The target is a 2Fe-2S ferredoxin-type domain-containing protein from Aliivibrio.

Target sequence: MANLEIDMEKNQFLHEIETKESSNIPYGCRKGVCGQCVVELNDHHNVLKPKTEDEKIILSVIGRNKENHRLACTCESIKSGKIFIDLI

Starting minibinder sequence: SKGKIIEAVRIYHYLIARITGIPDPEAHRNFMTKNAKKLADESPKKAKRVVKIHGDVAQDPEIRAKVKSPEERAMHKEVLKLYKEIMN

Folding the sequences together gives this model.
Amino acid sequence: MANLEIDMEKNQFLHEIETKESSNIPYGCRKGVCGQCVVELNDHHNVLKPKTEDEKIILSVIGRNKENHRLACTCESIKSGKIFIDLI
Amino acid sequence: SKGKIIEAVRIYHYLIARITGIPDPEAHRNFMTKNAKKLADESPKKAKRVVKIHGDVAQDPEIRAKVKSPEERAMHKEVLKLYKEIMN
Repeated sequence: MANLEIDMEKNQFLHEIETKESSNIPYGCRKGVCGQCVVELNDHHNVLKPKTEDEKIILSVIGRNKENHRLACTCESIKSGKIFIDLI
Repeated sequence: SKGKIIEAVRIYHYLIARITGIPDPEAHRNFMTKNAKKLADESPKKAKRVVKIHGDVAQDPEIRAKVKSPEERAMHKEVLKLYKEIMN
């Protein structure tokens, strides 16, 4: 699947970004429960808030145990910067 | 109980798939149900937390607004009933 580069502003949710690149993210419920939006996310510059315990639990339910597995719809930036997404 | 937890996950994930447009709601439900059963065997506390996360989302106004057909309303009511029984 495609490797996406997404520019984020400070205090922005990933799901709020509506670019051609971000349209490839497979959102489902957008509430962090269905697992449809799971991606491999490389946050080299610590742009994003870390996983909450709830996100970790949902990720474990769907068998996505890698450090860089994230539910895209729950991701929120703490500063501006670029993140890199590999679609699963 | 573990049985109620599994039934809540089963109904919830068919409903959420239908109302948010996830492809193949039956496959999604079966996948999430199998994995929730595994989680409940490993950690009943985490499995109960999954139900709480589901219940919170089921009460979200955006999700409620998507529940339309009589069948969907019946599933939504049952999910909330099971949530209340499990969280008591």

Every structure and every effect on binding that I describe is computed, not measured.

## Step 1: I22Q

The way I see it, I22Q is a non-event for predicted binding. Ile22 sits in a loop of the binder and rests against the target's Cys34. Glutamine changes partners, lying against the target's Gln36 and hydrogen bonding to it, while the binder's Thr20 picks up the target's Gly28. I read this as an even trade of a greasy contact for a polar one, and the starting design remains our baseline.

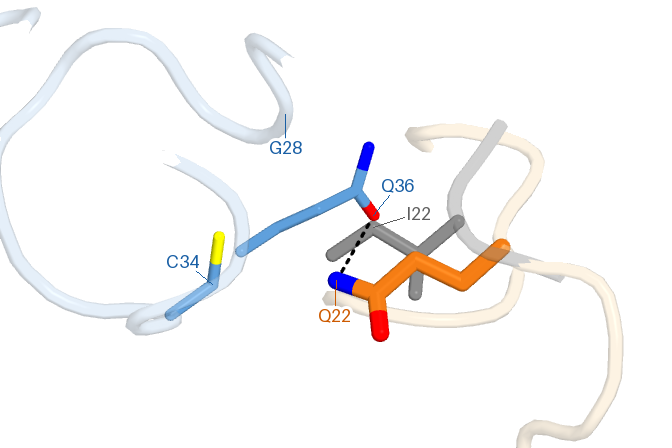
I22Q near the target's Gly28, Cys34 and Gln36, with the old side chain in gray, the new one in orange and target residues in blue. Only one of the repeated predictions is pictured each time, with dashes for its possible hydrogen bonds; the text follows the consensus of the predictions, so the two can differ.

## Step 2: I16E

If the binder undergoes I16E, its complex with the target is predicted to form less readily. Ile16, on helix 1, touches the target's Cys29. Glutamate keeps that contact and also reaches Cys34, and the binder's Ile22 now meets the target's Gln36. So why doesn't the extra contact help? Probably because a carboxylate pressed against cysteines gives up water without finding a positive partner. We keep isoleucine.

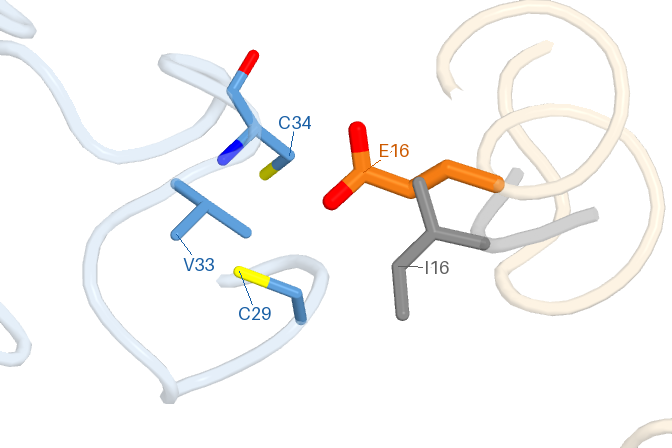
I16E beside the target's Cys29, Val33 and Cys34.

## Step 3: R18E

Honestly, the R18E mutant looks like a wash in the predictions. We are still on the binder's helix 1, but neither arginine nor glutamate makes lasting contact with the target from here. That is presumably why even a charge reversal goes unnoticed. The baseline stays put.

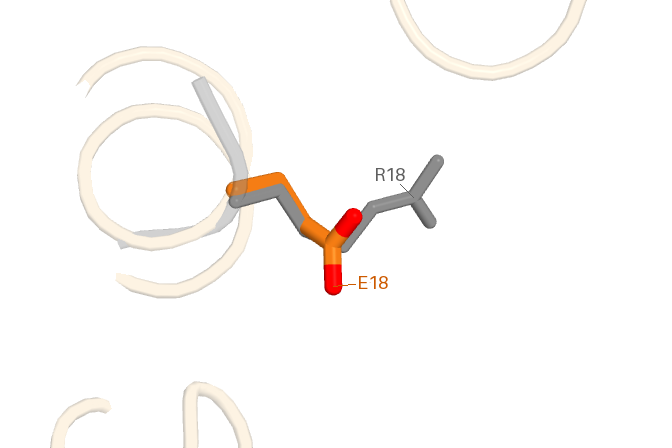
R18E, with no target residue near enough to be drawn.

## Step 4: K46E

As I see it, K46E is a large loss for predicted binding. Lys46, on the binder's helix 3, only grazes the target's Ile57, yet with glutamate there the binder can no longer be placed reliably on the target. So light a contact doesn't explain so large an effect. The new negative charge might be repelled by the target's Asp54, but without a trustworthy structure that is a guess. Lys46 stays.

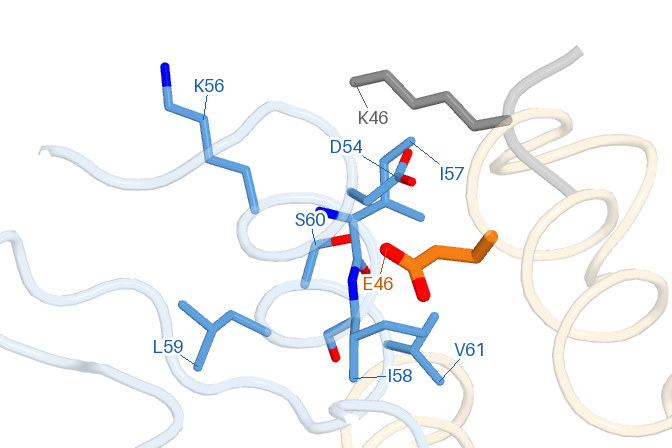
K46E laid onto the baseline's pose, alongside the target's Asp54 and the stretch from Lys56 to Val61.

## Step 5: I22E

Give the binder I22E, and the complex is expected to form less readily. The binder's loop residue lets go of the target's Cys34 and merely brushes Gln36, although the binder's Thr20 again gains the target's Gly28.

Remember that glutamine, with almost the same shape, was tolerated here. My inference is that the amide repays the lost contact with its hydrogen bond, while glutamate makes no such bond and costs more to pull out of water. We hold on to Ile22.

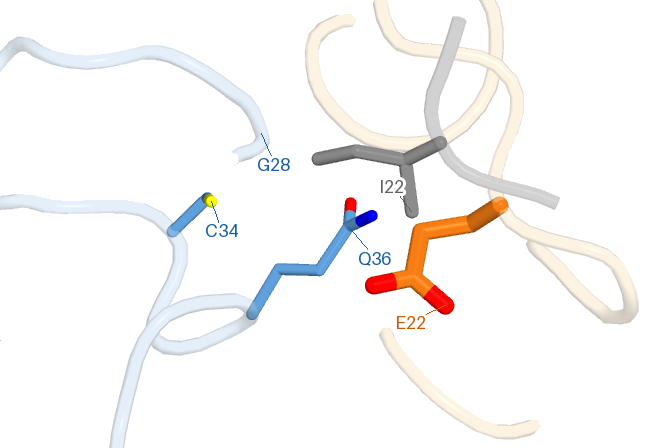
I22E with the target's Gly28, Cys34 and Gln36.

## Step 6: V57I

Frankly, the V57I mutant looks like a draw for modelled binding. Val57, on the binder's helix 3, leans on the target's Lys31 and Val33, and isoleucine does just the same. There seems to be room for an extra carbon, but nothing new for it to reach. The baseline keeps valine.

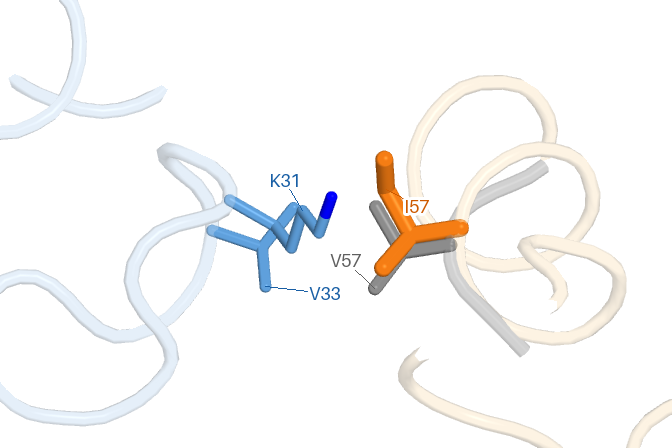
V57I next to the target's Lys31 and Val33.

## Step 7: T20S

To my eye, T20S is a gain for predicted binding. Threonine on the binder's helix 1 sits against the target's Cys29, and so does serine, so the contacts alone don't tell us why. The edit keeps the hydroxyl and removes a methyl group, and perhaps the smaller side chain settles more comfortably against this target loop. We carry T20S forward in the new baseline.

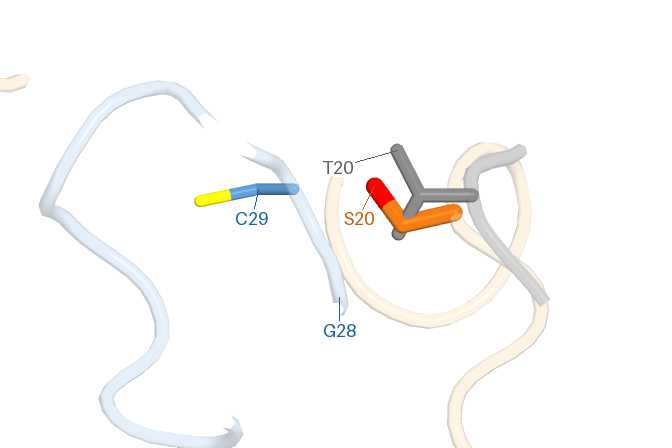
T20S beside the target's Gly28 and Cys29.

## Step 8: I63V

If the binder takes on I63V, the complex is predicted to form about as readily as before. Ile63, on helix 4, lies against the target's Lys31, and the shorter valine still gets there. Lysine has a long hydrocarbon stem beneath its charge, and apparently either branched side chain suits it. Ile63 remains in the baseline.

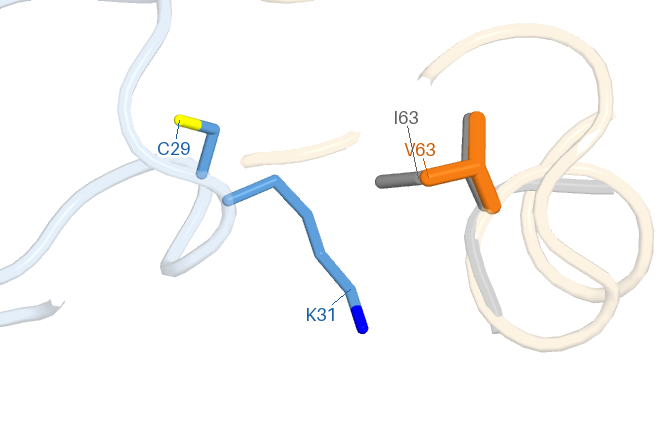
I63V with the target's Cys29 and Lys31.

## Step 9: I53F

Honestly, the I53F mutant looks like a long way backward for predicted binding. Ile53, on the binder's helix 3, fits against Asp54 and Ile58 on a helix of the target. Phenylalanine keeps Ile58 but leaves Asp54, touching the target's loop residues Gly32 and Val33 instead.

I suspect that the rigid ring is the wrong shape for the space between that helix and loop. Two side chains can both be hydrophobic and still be far from interchangeable. We stay with isoleucine.

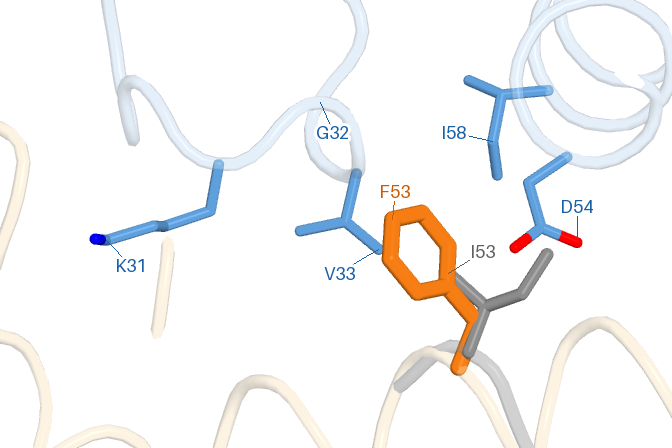
I53F among the target's Lys31, Gly32, Val33, Asp54 and Ile58.

## Step 10: F31N

The way I read it, F31N makes no real difference to computed binding. Phe31, on the binder's helix 2, rests on the target's Ile62, which the small, polar asparagine hardly reaches.

Things shift elsewhere too. The binder's Ile16 gains the target's Val33 and Cys34, and its Ser20 gains the target's Gly28, while its His28 loses the target's Cys34. These changes may simply cancel out. The edit is not carried forward.

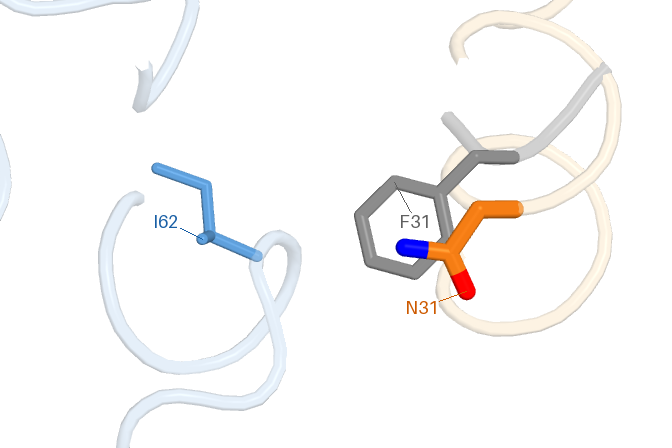
F31N near the target's Ile62.

## Step 11: F31H

Put F31H into the binder, and the complex is expected to form about as readily as the baseline's. Where phenylalanine lies against the target's Ile62, histidine makes a hydrogen bond to that residue's backbone. The binder's Ile16 also picks up the target's Cys34, and its Lys46 settles onto the target's Ile57. A polar ring seems able to stand in for a greasy one here, at no net profit, so Phe31 stays.

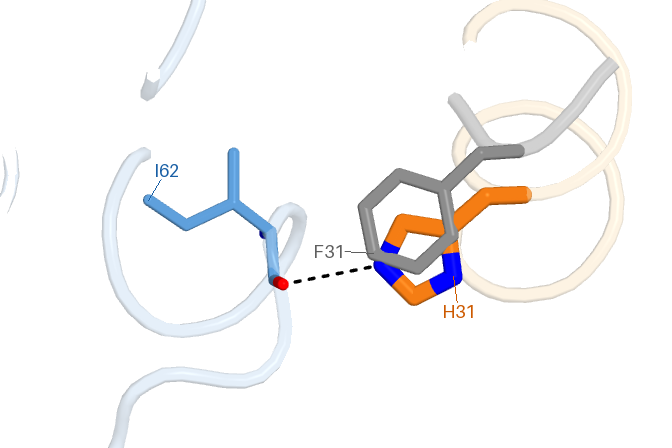
F31H beside the target's Ile62.

## Step 12: R49H

In truth, the R49H mutant looks like a tie in the predictions. Arg49, on the binder's helix 3, forms a salt bridge with the target's Asp54 and lies along Ile57. Histidine keeps the Ile57 contact and offers Asp54 a hydrogen bond instead. This suggests that a polar partner for the aspartate can do the job without a full salt bridge. The baseline retains arginine.

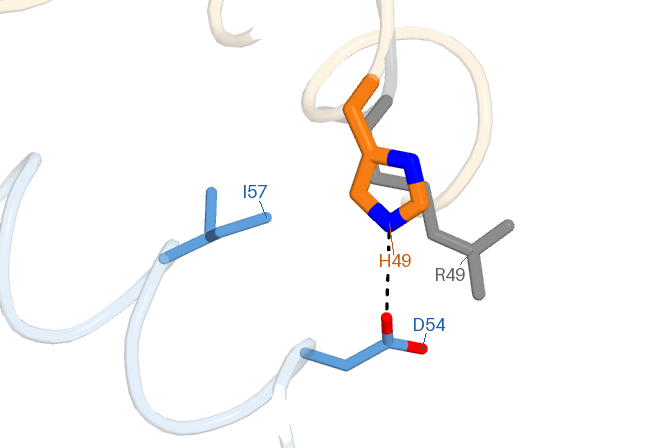
R49H with the target's Asp54 and Ile57.

## Step 13: S20Y

As I see it, S20Y is a loss for predicted binding. Serine touches the target's Cys29, and tyrosine spreads across both Gly28 and Cys29. But look at the rest of the binder: Ile16 comes off the target's Cys29, and Ile63 comes off the target's Lys31.

The bulky ring probably props the surfaces apart. That would fit the whole series at this position, where the predictions put serine ahead of threonine and tyrosine behind serine. We keep Ser20.

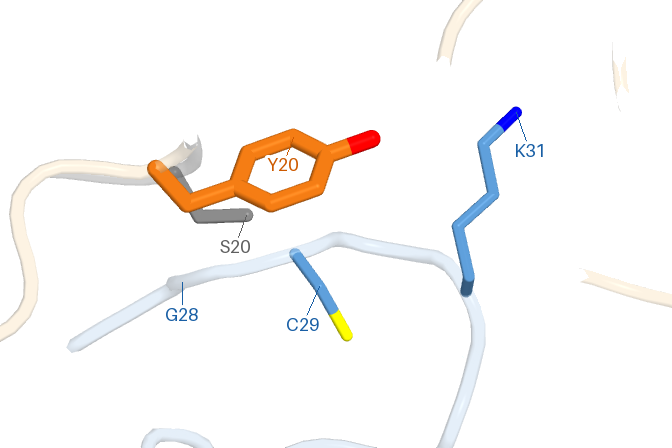
S20Y near the target's Gly28, Cys29 and Lys31.

## Step 14: Y12F

If the binder undergoes Y12F, its complex with the target is predicted to form more readily. Tyr12, on helix 1, meets the target's Val33, and phenylalanine has the same partner, so the contacts leave the gain unexplained. All we have removed is a hydroxyl. Valine's side chain offers it no hydrogen bond, so a purely nonpolar ring may be the better match. Y12F joins T20S in the baseline.

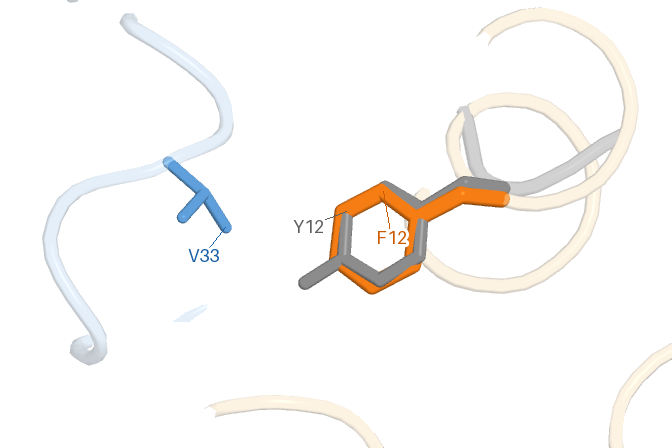
Y12F next to the target's Val33.

## Step 15: H54F

Honestly, the H54F mutant looks like a wash for modelled binding. His54, on the binder's helix 3, also sits against the target's Val33, whereas phenylalanine only skims it. You might expect a greasier ring to suit a valine, but the looser contact may offset any such advantage. His54 stays.

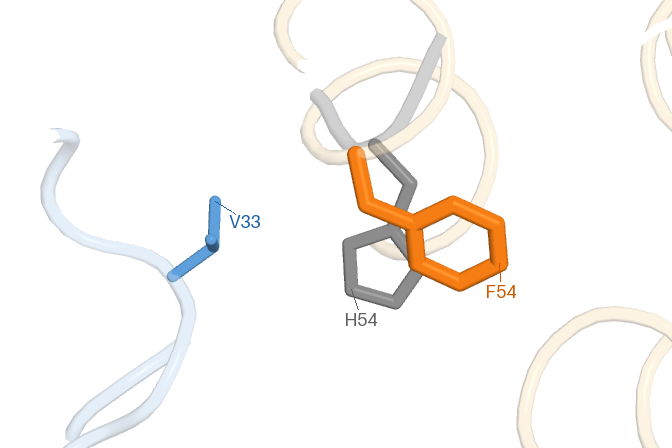
H54F beside the target's Val33.

## Step 16: F31Y

To my mind, F31Y is a non-event for predicted binding. Tyrosine keeps phenylalanine's contact with the target's Ile62 and adds a hydrogen bond to its backbone, while the binder's Leu39 reaches the target's Val61. The new bond may only replace one that water would otherwise supply. As with asparagine and histidine, this position seems forgiving, and the baseline keeps Phe31.

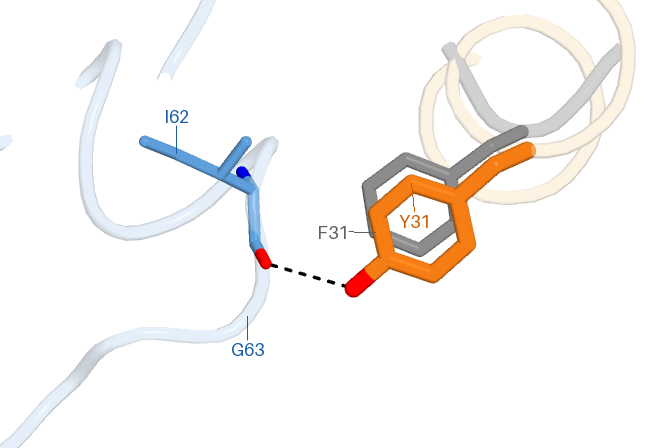
F31Y with the target's Ile62 and Gly63.

## Step 17: R64K

With R64K in the binder, the complex is expected to form about as readily as before. Neither arginine nor lysine holds a stable contact with the target from this spot on helix 4, and the positive charge is preserved. The interface presumably has little to notice, and the baseline is unchanged.

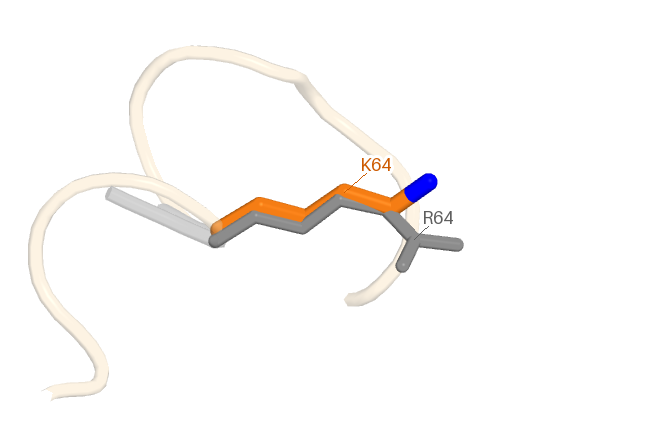
R64K, with no target residue close enough to show.

## The resulting design

The best design overall is Y12F+T20S, and its predicted binding is far better than the starting design's, with a confidently modelled interface. Each retained edit trims one small group from helix 1 while keeping the same target partner.

Final sequence: SKGKIIEAVRIFHYLIARISGIPDPEAHRNFMTKNAKKLADESPKKAKRVVKIHGDVAQDPEIRAKVKSPEERAMHKEVLKLYKEIMN

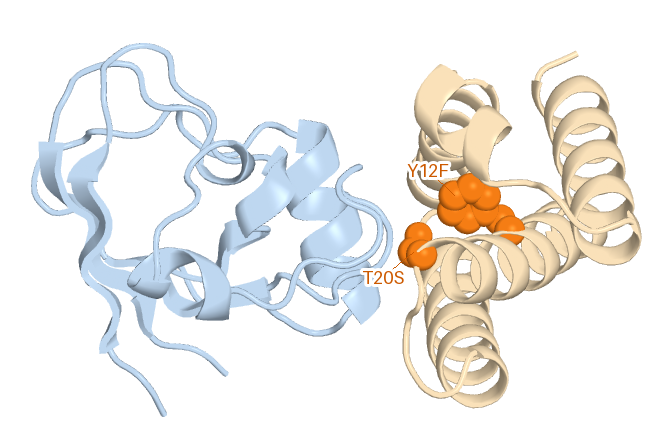
The whole final complex, with the target in pale blue, the binder in pale orange and the side chains changed by Y12F+T20S as orange spheres.

## What this target wants from a binder

Take the target's loop first. Against its Cys29, Val33 and Cys34, the predictions favor uncharged binder side chains: a nonpolar ring at 12, isoleucine at 16, a small serine at 20, and isoleucine or glutamine at 22, the latter turning to the target's Gln36. The binder's His28 and His54 complete that surface. The target's Lys31 is met by branched hydrophobic residues at binder positions 57 and 63, where valine and isoleucine both serve, and by salt bridges from the binder's Asp60 and Glu62, which no edit tests.

On the target's helix, the predictions favor the binder's Ile53 against Asp54 and Ile58, arginine or histidine at binder position 49 to partner Asp54, and keeping the binder's Lys46. The binder's Met32 covers the target's Val61 and Ile62, and its Asn35 hydrogen bonds to the backbone of Val61, though neither is varied. Binder position 31 accepts several chemistries, and positions 18 and 64 make no lasting contact.

What the predictions tell us to avoid is glutamate at binder positions 16, 22 and especially 46, and a bulky ring at 20 and especially 53. Extra contacts alone earn nothing dependable here, and what comes out ahead is a small refinement of side chains that already touch the target.